Reading an antibody interface on CDGSH iron-sulfur domain-containing protein 3

The surface this antibody covers is a patch of loops, flanked by strands and a short helix and studded with arginines. It belongs to human mitochondrial CDGSH iron-sulfur domain-containing protein 3. Every structure and binding effect here is a computer prediction, not a measurement.

The target sequence: ARDLNPRRDISSWLAQWFPRTPARSVVALKTPIKVELVAGKTYRWCVCGRSKKQPFCDGSHFFQRTGLSPLKFKAQETRMVALCTCKATQRPPYCDGTHRSERVQKAEVGSPL

The starting antibody Fv: VH: QVQLQQSGPRLVRPSQTLSLTCAISGDSVTNSPNSWSWIRQSPSRGLEWLGRTDYLNKWRNEYAVSVKSRITVNPDTSRNQFTLQLNSVTPEDTALYYCARIDYPDGKIGFDYWGQGTLVTVSS VL: QSALTQPASVSGSPGQSITISCTGTSSNIGSNDTVTWYQQHPDKAPKVLLYYVNERASGVSSRFSGSKSGNTASLTISGLQAEDQADYHCSSGPHTFIWVFGGGTKLTVL

Folding the sequences together gives this model.
């Protein structure tokens, strides 16, 4: 472009067009959601916590420019499972009990931890 | 039904390596995100979690600080089992050793299946 | 030493209620409801009684109940029966990446 700024770092200029860091996930709910998975079926778990269709993706991560993509996974067996909604599990997409921590229980729904 | 079957020697000399195997039926050691742990029990210390292996996009291990320098837990996917290696044992490592599972997708967080236990004595 | 403190033994008569305490710190029991209780009969592996402080495992009698206040979790057994004679263990975790157990409590039914 003709409106050059030769004293500016080009990498700094490019950074203006891309998020510097992904948005943090927000607590969607404080209790996991039990769903029946079907063997062989692919699911998209909401990573950002902003989906209106918890625990699954509804496109909110893209429209709100969170930088967080859903977690795609294929069910290995047909069974009832507990999927994380607090978005702080260390074993995504599954509940690992983190929702029972004081940090999650005291958090405001819709806010980051 | 899930079963965990343990095997390995019951007597180990000091400074040697304690090796135990836990064979899994009714589940797979690669069944993400279930975890596969070793826990030991002694009269003086009660139950003591030692370490685990699990598969979540890659193999992950975590070990208790007290044994971290001496322990390895390895999966064996071809035989559907996992092993404990504890190096440089002393008589303080004498204990009843268990393998155990957590079934994370169930949403109930605790060791739901245990092996039968192996009493390992460390002495000369 | 065990990370969680339990009394070494408790006793009770059939029909009575007893309580076993499990005391930790603000960094484990005080900050997290992932407290699990196990029953262990002689020469047997432990089996889960309660998840999440007070949620009974499948097939566990309603005589077993749990609570937590501050840094202490408690297991209560009401209507004590002879088959309740066993060791009882508490655990707390996961805490980042690890599990901790209590030292265990031997329950004697007189």
């Amino acid at each position: 472009a003709r409106d050059l700024n030769p004293r500016r770092d080009i990498s700094s200029w490019l950074a203006q067009w891309f998020p510097r860091t992904p948005a943090r996930s927000v607590v969607a709910l404080k209790t996991p959601i039990k769903v029946e998975l079907v063997a062989g079926k692919t699911y998209r778990w909401c990573v950002c916590g902003r989906s209106k269709k918890q625990p699954f993706c509804d496109g909110s991560h893209f429209f709100q420019r969170t930088g967080l993509s859903p977690l795609k996974f294929k069910a290995q067996e047909t069974r009832m499972v507990a999927l994380c909604t607090c978005k702080a599990t260390q074993r995504p997409p599954y509940c690992d009990g983190t929702h029972r921590s004081e940090r999650v229980q005291k958090a405001e729904v819709g806010s980051p931890l | 039904q899930v079963q965990l079957q343990q095997s390995g020697p019951r007597l180990v000399r000091p400074s040697q390596t304690l090796s135990l195997t836990c064979a899994i039926s009714g589940d797979s050691v690669t069944n993400s995100p279930n975890s596969w742990s070793w826990i030991r029990q002694s009269p003086s210390r009660g139950l003591e979690w030692l370490g685990r292996t699990d598969y979540l996009n890659k193999w992950r291990n975590e070990y208790a600080v007290s044994v971290k320098s001496r322990i390895t837990v390895n999966p064996d996917t071809s035989r559907n089992q996992f092993t404990l290696q504890l190096n440089s044992v002393t008589p303080e490592d004498t204990a009843l050793y268990y393998c155990a599972r957590i079934d994370y997708p169930d949403g109930k967080i605790g060791f739901d299946y245990w092996g039968q236990g192996t009493l390992v004595t460390v002495s000369s | 030493q065990s990370a969680l403190t339990q009394p070494a033994s408790v006793s009770g008569s059939p029909g009575q209620s007893i309580t076993i305490s499990c005391t930790g710190t603000s960094s484990n029991i005080g900050s997290n409801d992932t407290v699990t209780w196990y029953q262990q009969h002689p020469d047997k592996a432990p089996k889960v009684l309660l998840y999440y402080v007070n949620e009974r495992a499948s097939g566990v009698s309603s005589r077993f109940s749990g609570s937590k206040s501050g840094n202490t979790a408690s297991l209560t057994i009401s209507g004590l029966q002879a088959e309740d004679q066993a060791d009882y263990h508490c655990s707390s975790g996961p805490h980042t990446f690890i599990w901790v157990f209590g030292g265990g409590t031997k329950l004697t039914v007189l």

Numbering is sequential along each chain. At the start, heavy-chain D54 and D103 and light-chain E55 form salt bridges with target R91, R79 and R100, respectively. Each variant is compared with the parent sequence, meaning the best design so far.

Heavy-chain R52, in CDR-H2, holds its positive charge close to that of target R91. Does R52Q reduce the antibody's affinity? No, predicted affinity seems steady. The glutamine only grazes R91, and while CDR-H1 gains hydrogen bonds to target Q76 and E77, heavy-chain Y104 loses its bond to R91. These shifts may cancel out, and the parent sequence stays as it is.

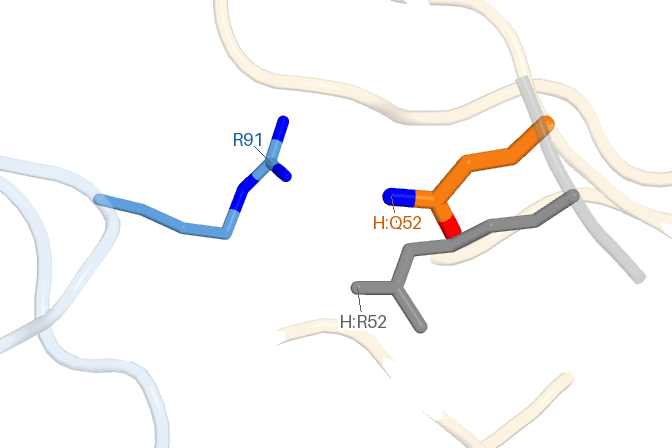
Heavy-chain R52Q beside target R91, with the old side chain in gray, the new one in orange and the target residue in blue. Each close-up shows one of several predicted models, with close polar atoms joined by dashes; the text goes by what most predictions agree on, which may be fewer bonds.

Heavy-chain R60, in the same loop, also sits near the like charge of target R91. Where does the R60T variant land relative to the parent sequence? Below it, in the prediction. No reliable bound arrangement emerges, so the contacts cannot explain why removing an apparent repulsion hurts. R60 stays.

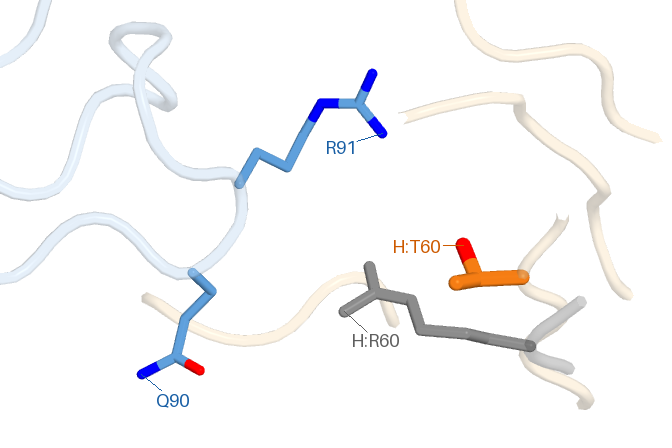
Heavy-chain R60T with target Q90 and R91.

Light-chain Y52, in CDR-L2, rests against target G97, H99 and R100, where a loop runs into the helix. What consequence does Y52W have for binding? Predicted binding becomes weaker, and the tyrosine is kept. The larger ring may fit this spot poorly, though the modelled complex is too uncertain to show it.

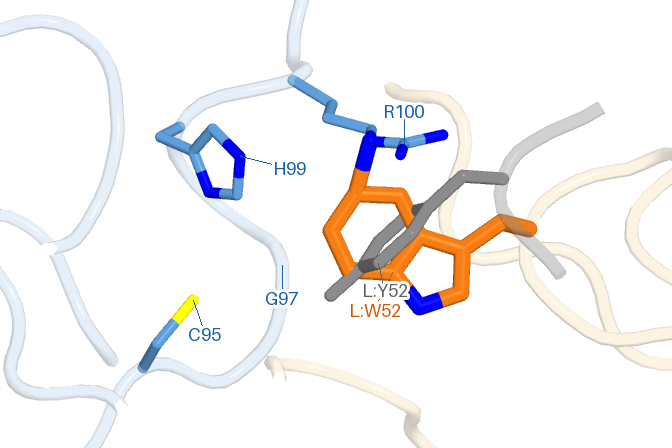
Light-chain Y52W with target C95, G97, H99 and R100.

Heavy-chain P105, in CDR-H3, lies against target V81 and Y94 and shares a backbone hydrogen bond with target A82. Light-chain T96, in CDR-L3, just brushes target Q90. Consider P105G and T96G together. Do they raise, lower or preserve binding? They are predicted to raise it, and both enter the parent sequence.

Heavy-chain G105 keeps the bond to A82 but gives up the proline's packing, and light-chain G96 has no lasting target contact. CDR-H1 gains hydrogen bonds to target Q76 and E77, while some bonds to target R91 and R100 disappear. Glycine's flexible backbone may let the loops settle more comfortably, but neither mutation can be credited alone.

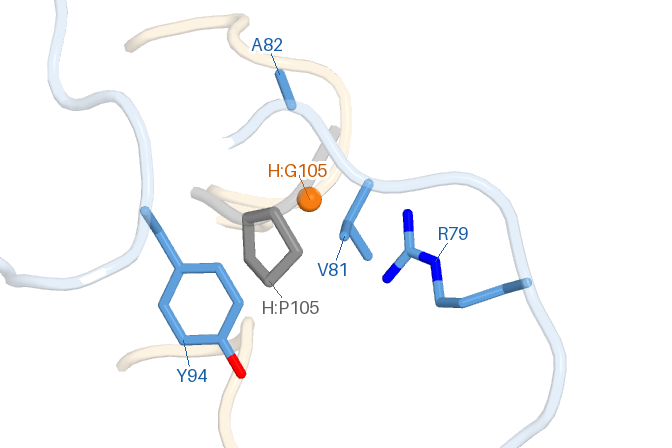
Heavy-chain P105G with target R79, V81, A82 and Y94.

Light-chain D33, in CDR-L1, leans on target R100. Is D33Q a gain or a loss for binding? Seemingly neither; the prediction is a wash, and D33 stays. Glutamine touches R100 too, which suggests that this contact does not need a negative charge. Elsewhere, CDR-H2 gains contacts and heavy-chain D106 loses a salt bridge to target R79.

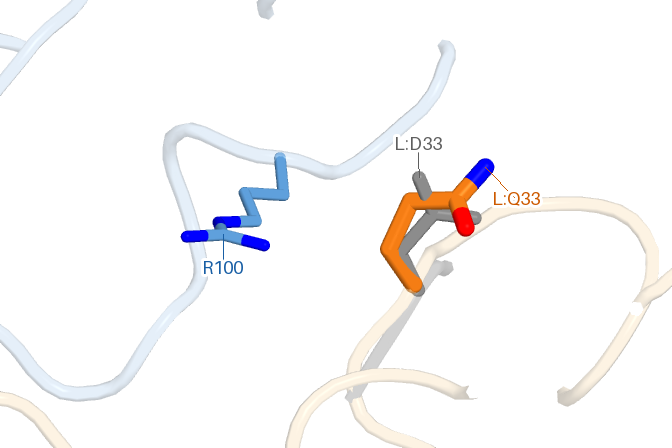
Light-chain D33Q beside target R100.

In the parent sequence, heavy-chain D106 in CDR-H3 still makes that salt bridge with target R79. Does D106N reduce affinity? No, computed affinity seems to increase, and the mutation is carried forward. The asparagine only skims target K34, R79 and A82, while light-chain D33 regains a backbone hydrogen bond with target R100. The contacts offer no clear explanation. One possibility is that, with heavy-chain D103 available to pair with R79, a second acid costs more to strip of water than it repays.

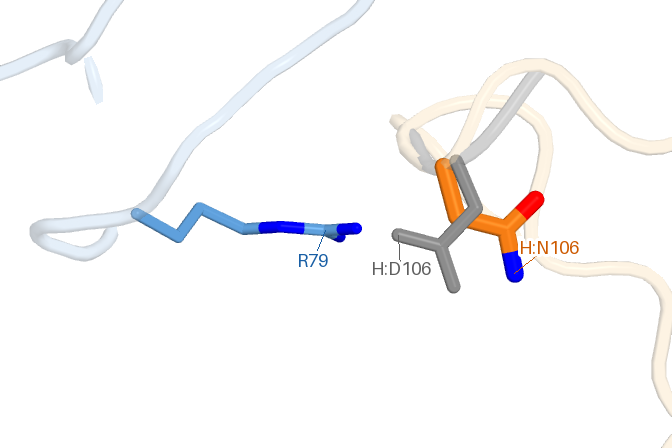
Heavy-chain D106N beside target R79.

Light-chain T34, in CDR-L1, sits against target G97. Where does T34N land relative to the parent sequence? Its predicted binding falls below the parent's, so T34 remains. The asparagine keeps the contact and even adds a hydrogen bond to the G97 backbone, which leaves the decline unexplained. A new bond may bring little when the amide must give up bonds to water to make it.

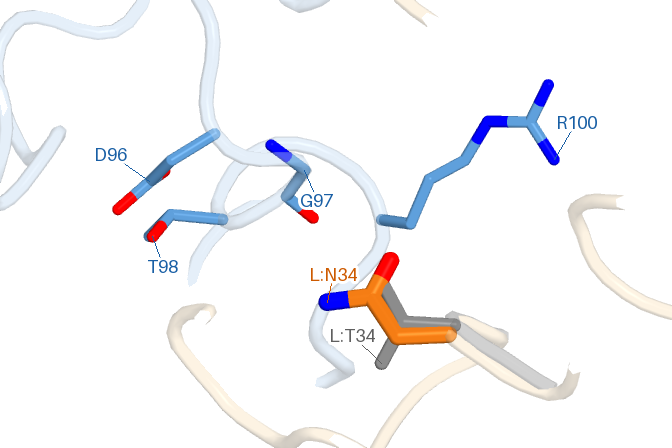
Light-chain T34N with target D96, G97, T98 and R100.

Light-chain D33 now meets target R100 through both packing and a backbone hydrogen bond. What does D33W do to binding? Essentially nothing in the prediction, and it is not adopted. Tryptophan lies against R100 without the backbone bond, and several heavy-chain contacts rearrange. With aspartate, glutamine and tryptophan faring alike, this position appears to care little about size or charge.

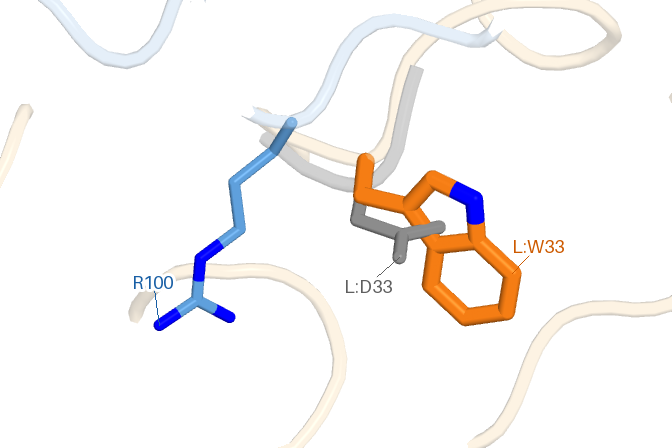
Light-chain D33W beside target R100.

Heavy-chain I109, in CDR-H3, nestles against target D96 and G97. Consider I109Y. Does it raise, lower or preserve binding? It lowers predicted binding sharply, and I109 stays. The tyrosine touches target C95, D96 and G97 and hydrogen-bonds to the backbones of C95 and G97. However, heavy-chain N31 loses its bond to target E77, and heavy-chain S32 and L56 lose contacts with target R91. Making room for the long ring may displace the neighboring loops.

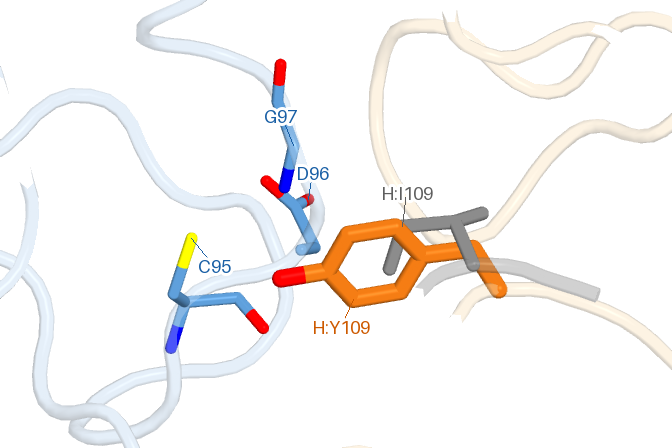
Heavy-chain I109Y with target C95, D96 and G97.

Heavy-chain S35, in CDR-H1, makes only glancing contact with target R91. Would you call S35W a gain or a loss? Seemingly a loss, as modelled, so the serine is kept. Tryptophan presses against R91, but the salt bridge from heavy-chain D54 to that arginine disappears, as does a backbone bond from heavy-chain S32. The bulky ring probably crowds out polar partners that suit an arginine better.

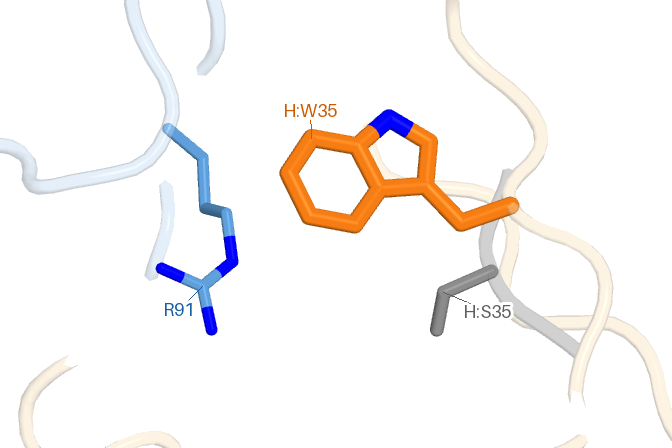
Heavy-chain S35W beside target R91.

Heavy-chain L56, in CDR-H2, lies across target R91 and Y94. Does L56E reduce affinity? Yes, predicted affinity seems to decrease a great deal, and the leucine stays. Glutamate forms a salt bridge with R91 and touches target P93, while CDR-H1 loses hydrogen bonds to target Q76, E77 and R91. With target L71, F73 and P93 nearby, this spot is largely nonpolar, and a salt bridge may not repay the cost of burying a charge there.

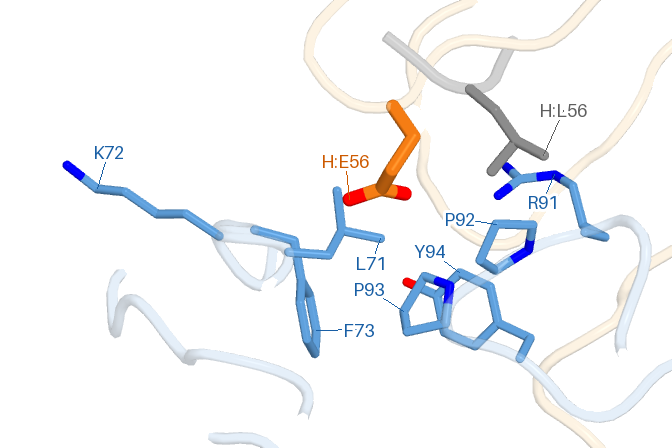
Heavy-chain L56E with target L71, F73, R91, P93 and Y94.

Light-chain N32, in CDR-L1, touches target S101. Where does the N32T variant stand against the parent sequence? On par in the prediction, so N32 remains. Threonine keeps the S101 contact, light-chain T34 trades packing for a hydrogen bond at target G97, and light-chain F97 leaves target Q90. Either small polar side chain seems adequate.

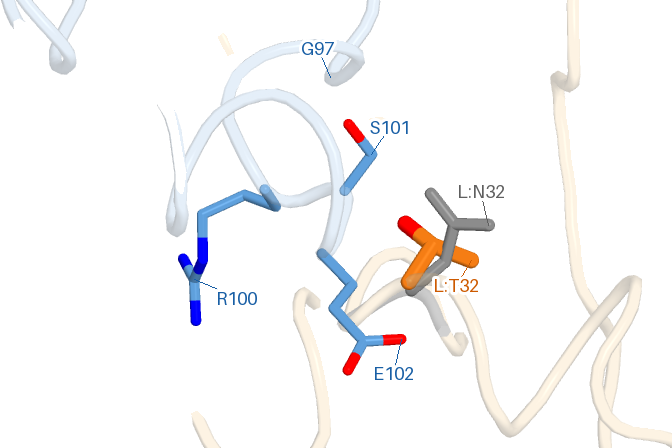
Light-chain N32T with target G97, R100, S101 and E102.

Heavy-chain T30, in CDR-H1, hydrogen-bonds through its backbone to target Q76. What consequence does T30S have? None to speak of; computed binding is about the same, and T30 stays. Serine makes the same bond, and contacts added elsewhere with target R79, Q90 and H99 bring no clear benefit. A backbone interaction presumably has little use for threonine's extra methyl group.

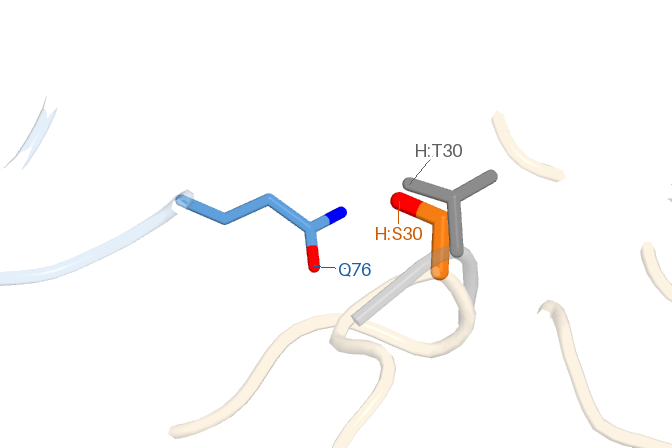
Heavy-chain T30S beside target Q76.

Next door, heavy-chain N31 forms a hydrogen bond with target E77. Consider N31Y. Does it raise, lower or preserve binding? It raises predicted binding and joins the parent sequence. The tyrosine lies along target Q76 and E77 and hydrogen-bonds to target R79. Heavy-chain S32 also gains a bond to target Y94, and heavy-chain L56 shifts from target R91 and Y94 to L71 and F73. Tyrosine likely suits this site because its ring covers the loop while its hydroxyl can reach a more distant partner.

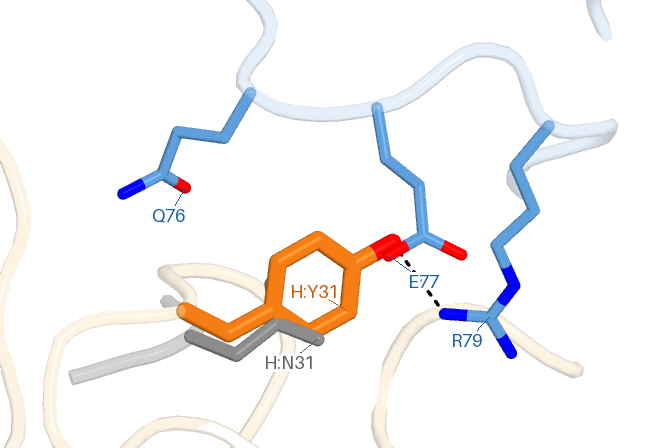
Heavy-chain N31Y with target Q76, E77 and R79.

Heavy-chain S35 still scarcely reaches target R91, and heavy-chain I109 rests on target D96. Is the pair S35Q and I109A a gain or a loss? Seemingly a large loss in predicted binding, and neither is kept. The glutamine only grazes R91, the alanine hardly reaches D96, and heavy-chain Y31 loses its hydrogen bond to target R79. Lost isoleucine packing, added bulk at position 35 or both could be responsible.

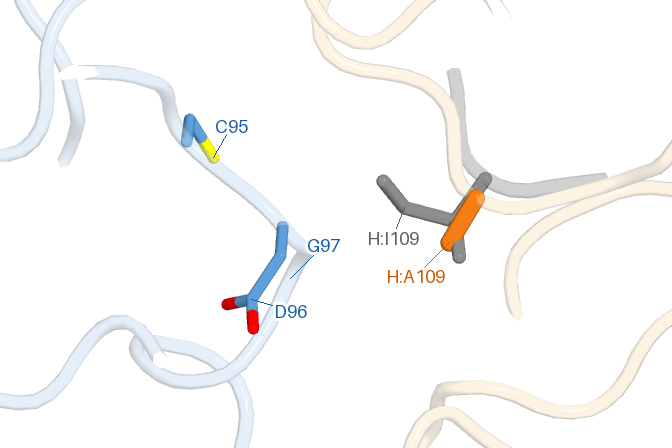
Heavy-chain I109A with target C95, D96 and G97.

The best design overall carries heavy-chain N31Y, P105G and D106N with light-chain T96G. It is predicted to bind far better than the start, with moderate confidence in the modelled interface.

Its sequence: VH: QVQLQQSGPRLVRPSQTLSLTCAISGDSVTYSPNSWSWIRQSPSRGLEWLGRTDYLNKWRNEYAVSVKSRITVNPDTSRNQFTLQLNSVTPEDTALYYCARIDYGNGKIGFDYWGQGTLVTVSS VL: QSALTQPASVSGSPGQSITISCTGTSSNIGSNDTVTWYQQHPDKAPKVLLYYVNERASGVSSRFSGSKSGNTASLTISGLQAEDQADYHCSSGPHGFIWVFGGGTKLTVL

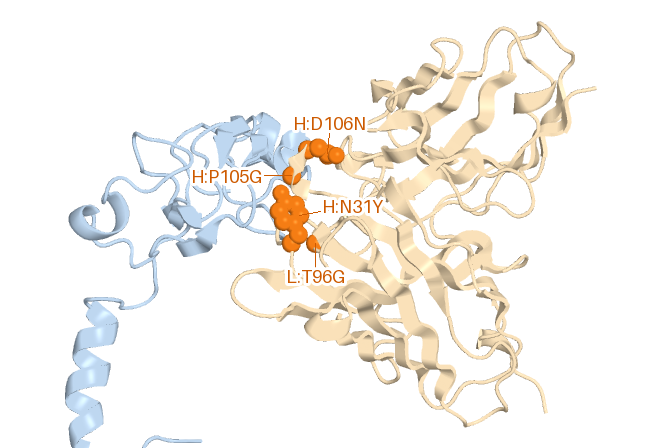
The whole final complex, with the target in pale blue, the antibody in pale orange and the side chains that differ from the start as orange spheres.

So what does this target want from a binder? The predictions favor a design that meets target R91, R79 and R100 with acids at heavy-chain 54, heavy-chain 103 and light-chain 55, although no variant tests those acids directly. Around them, they favor well-fitted packing: tyrosine at heavy-chain 31 over target Q76 and E77, leucine at heavy-chain 56 on the nonpolar patch, isoleucine at heavy-chain 109 against target D96, and light-chain T34 and Y52 beside target G97 and R100. They also favor neutral asparagine at heavy-chain 106, arginine at heavy-chain 60 and, as a pair, glycines at heavy-chain 105 and light-chain 96.

Light-chain 33 appears broadly tolerant, and light-chain 32 and heavy-chain 30 accept small polar swaps. The changes to avoid are extra bulk at heavy-chain 35 and 109 or light-chain 52, and a negative charge at heavy-chain 56. In these predictions, a new hydrogen bond or salt bridge is no guarantee of stronger binding, especially when the contacts around it give way.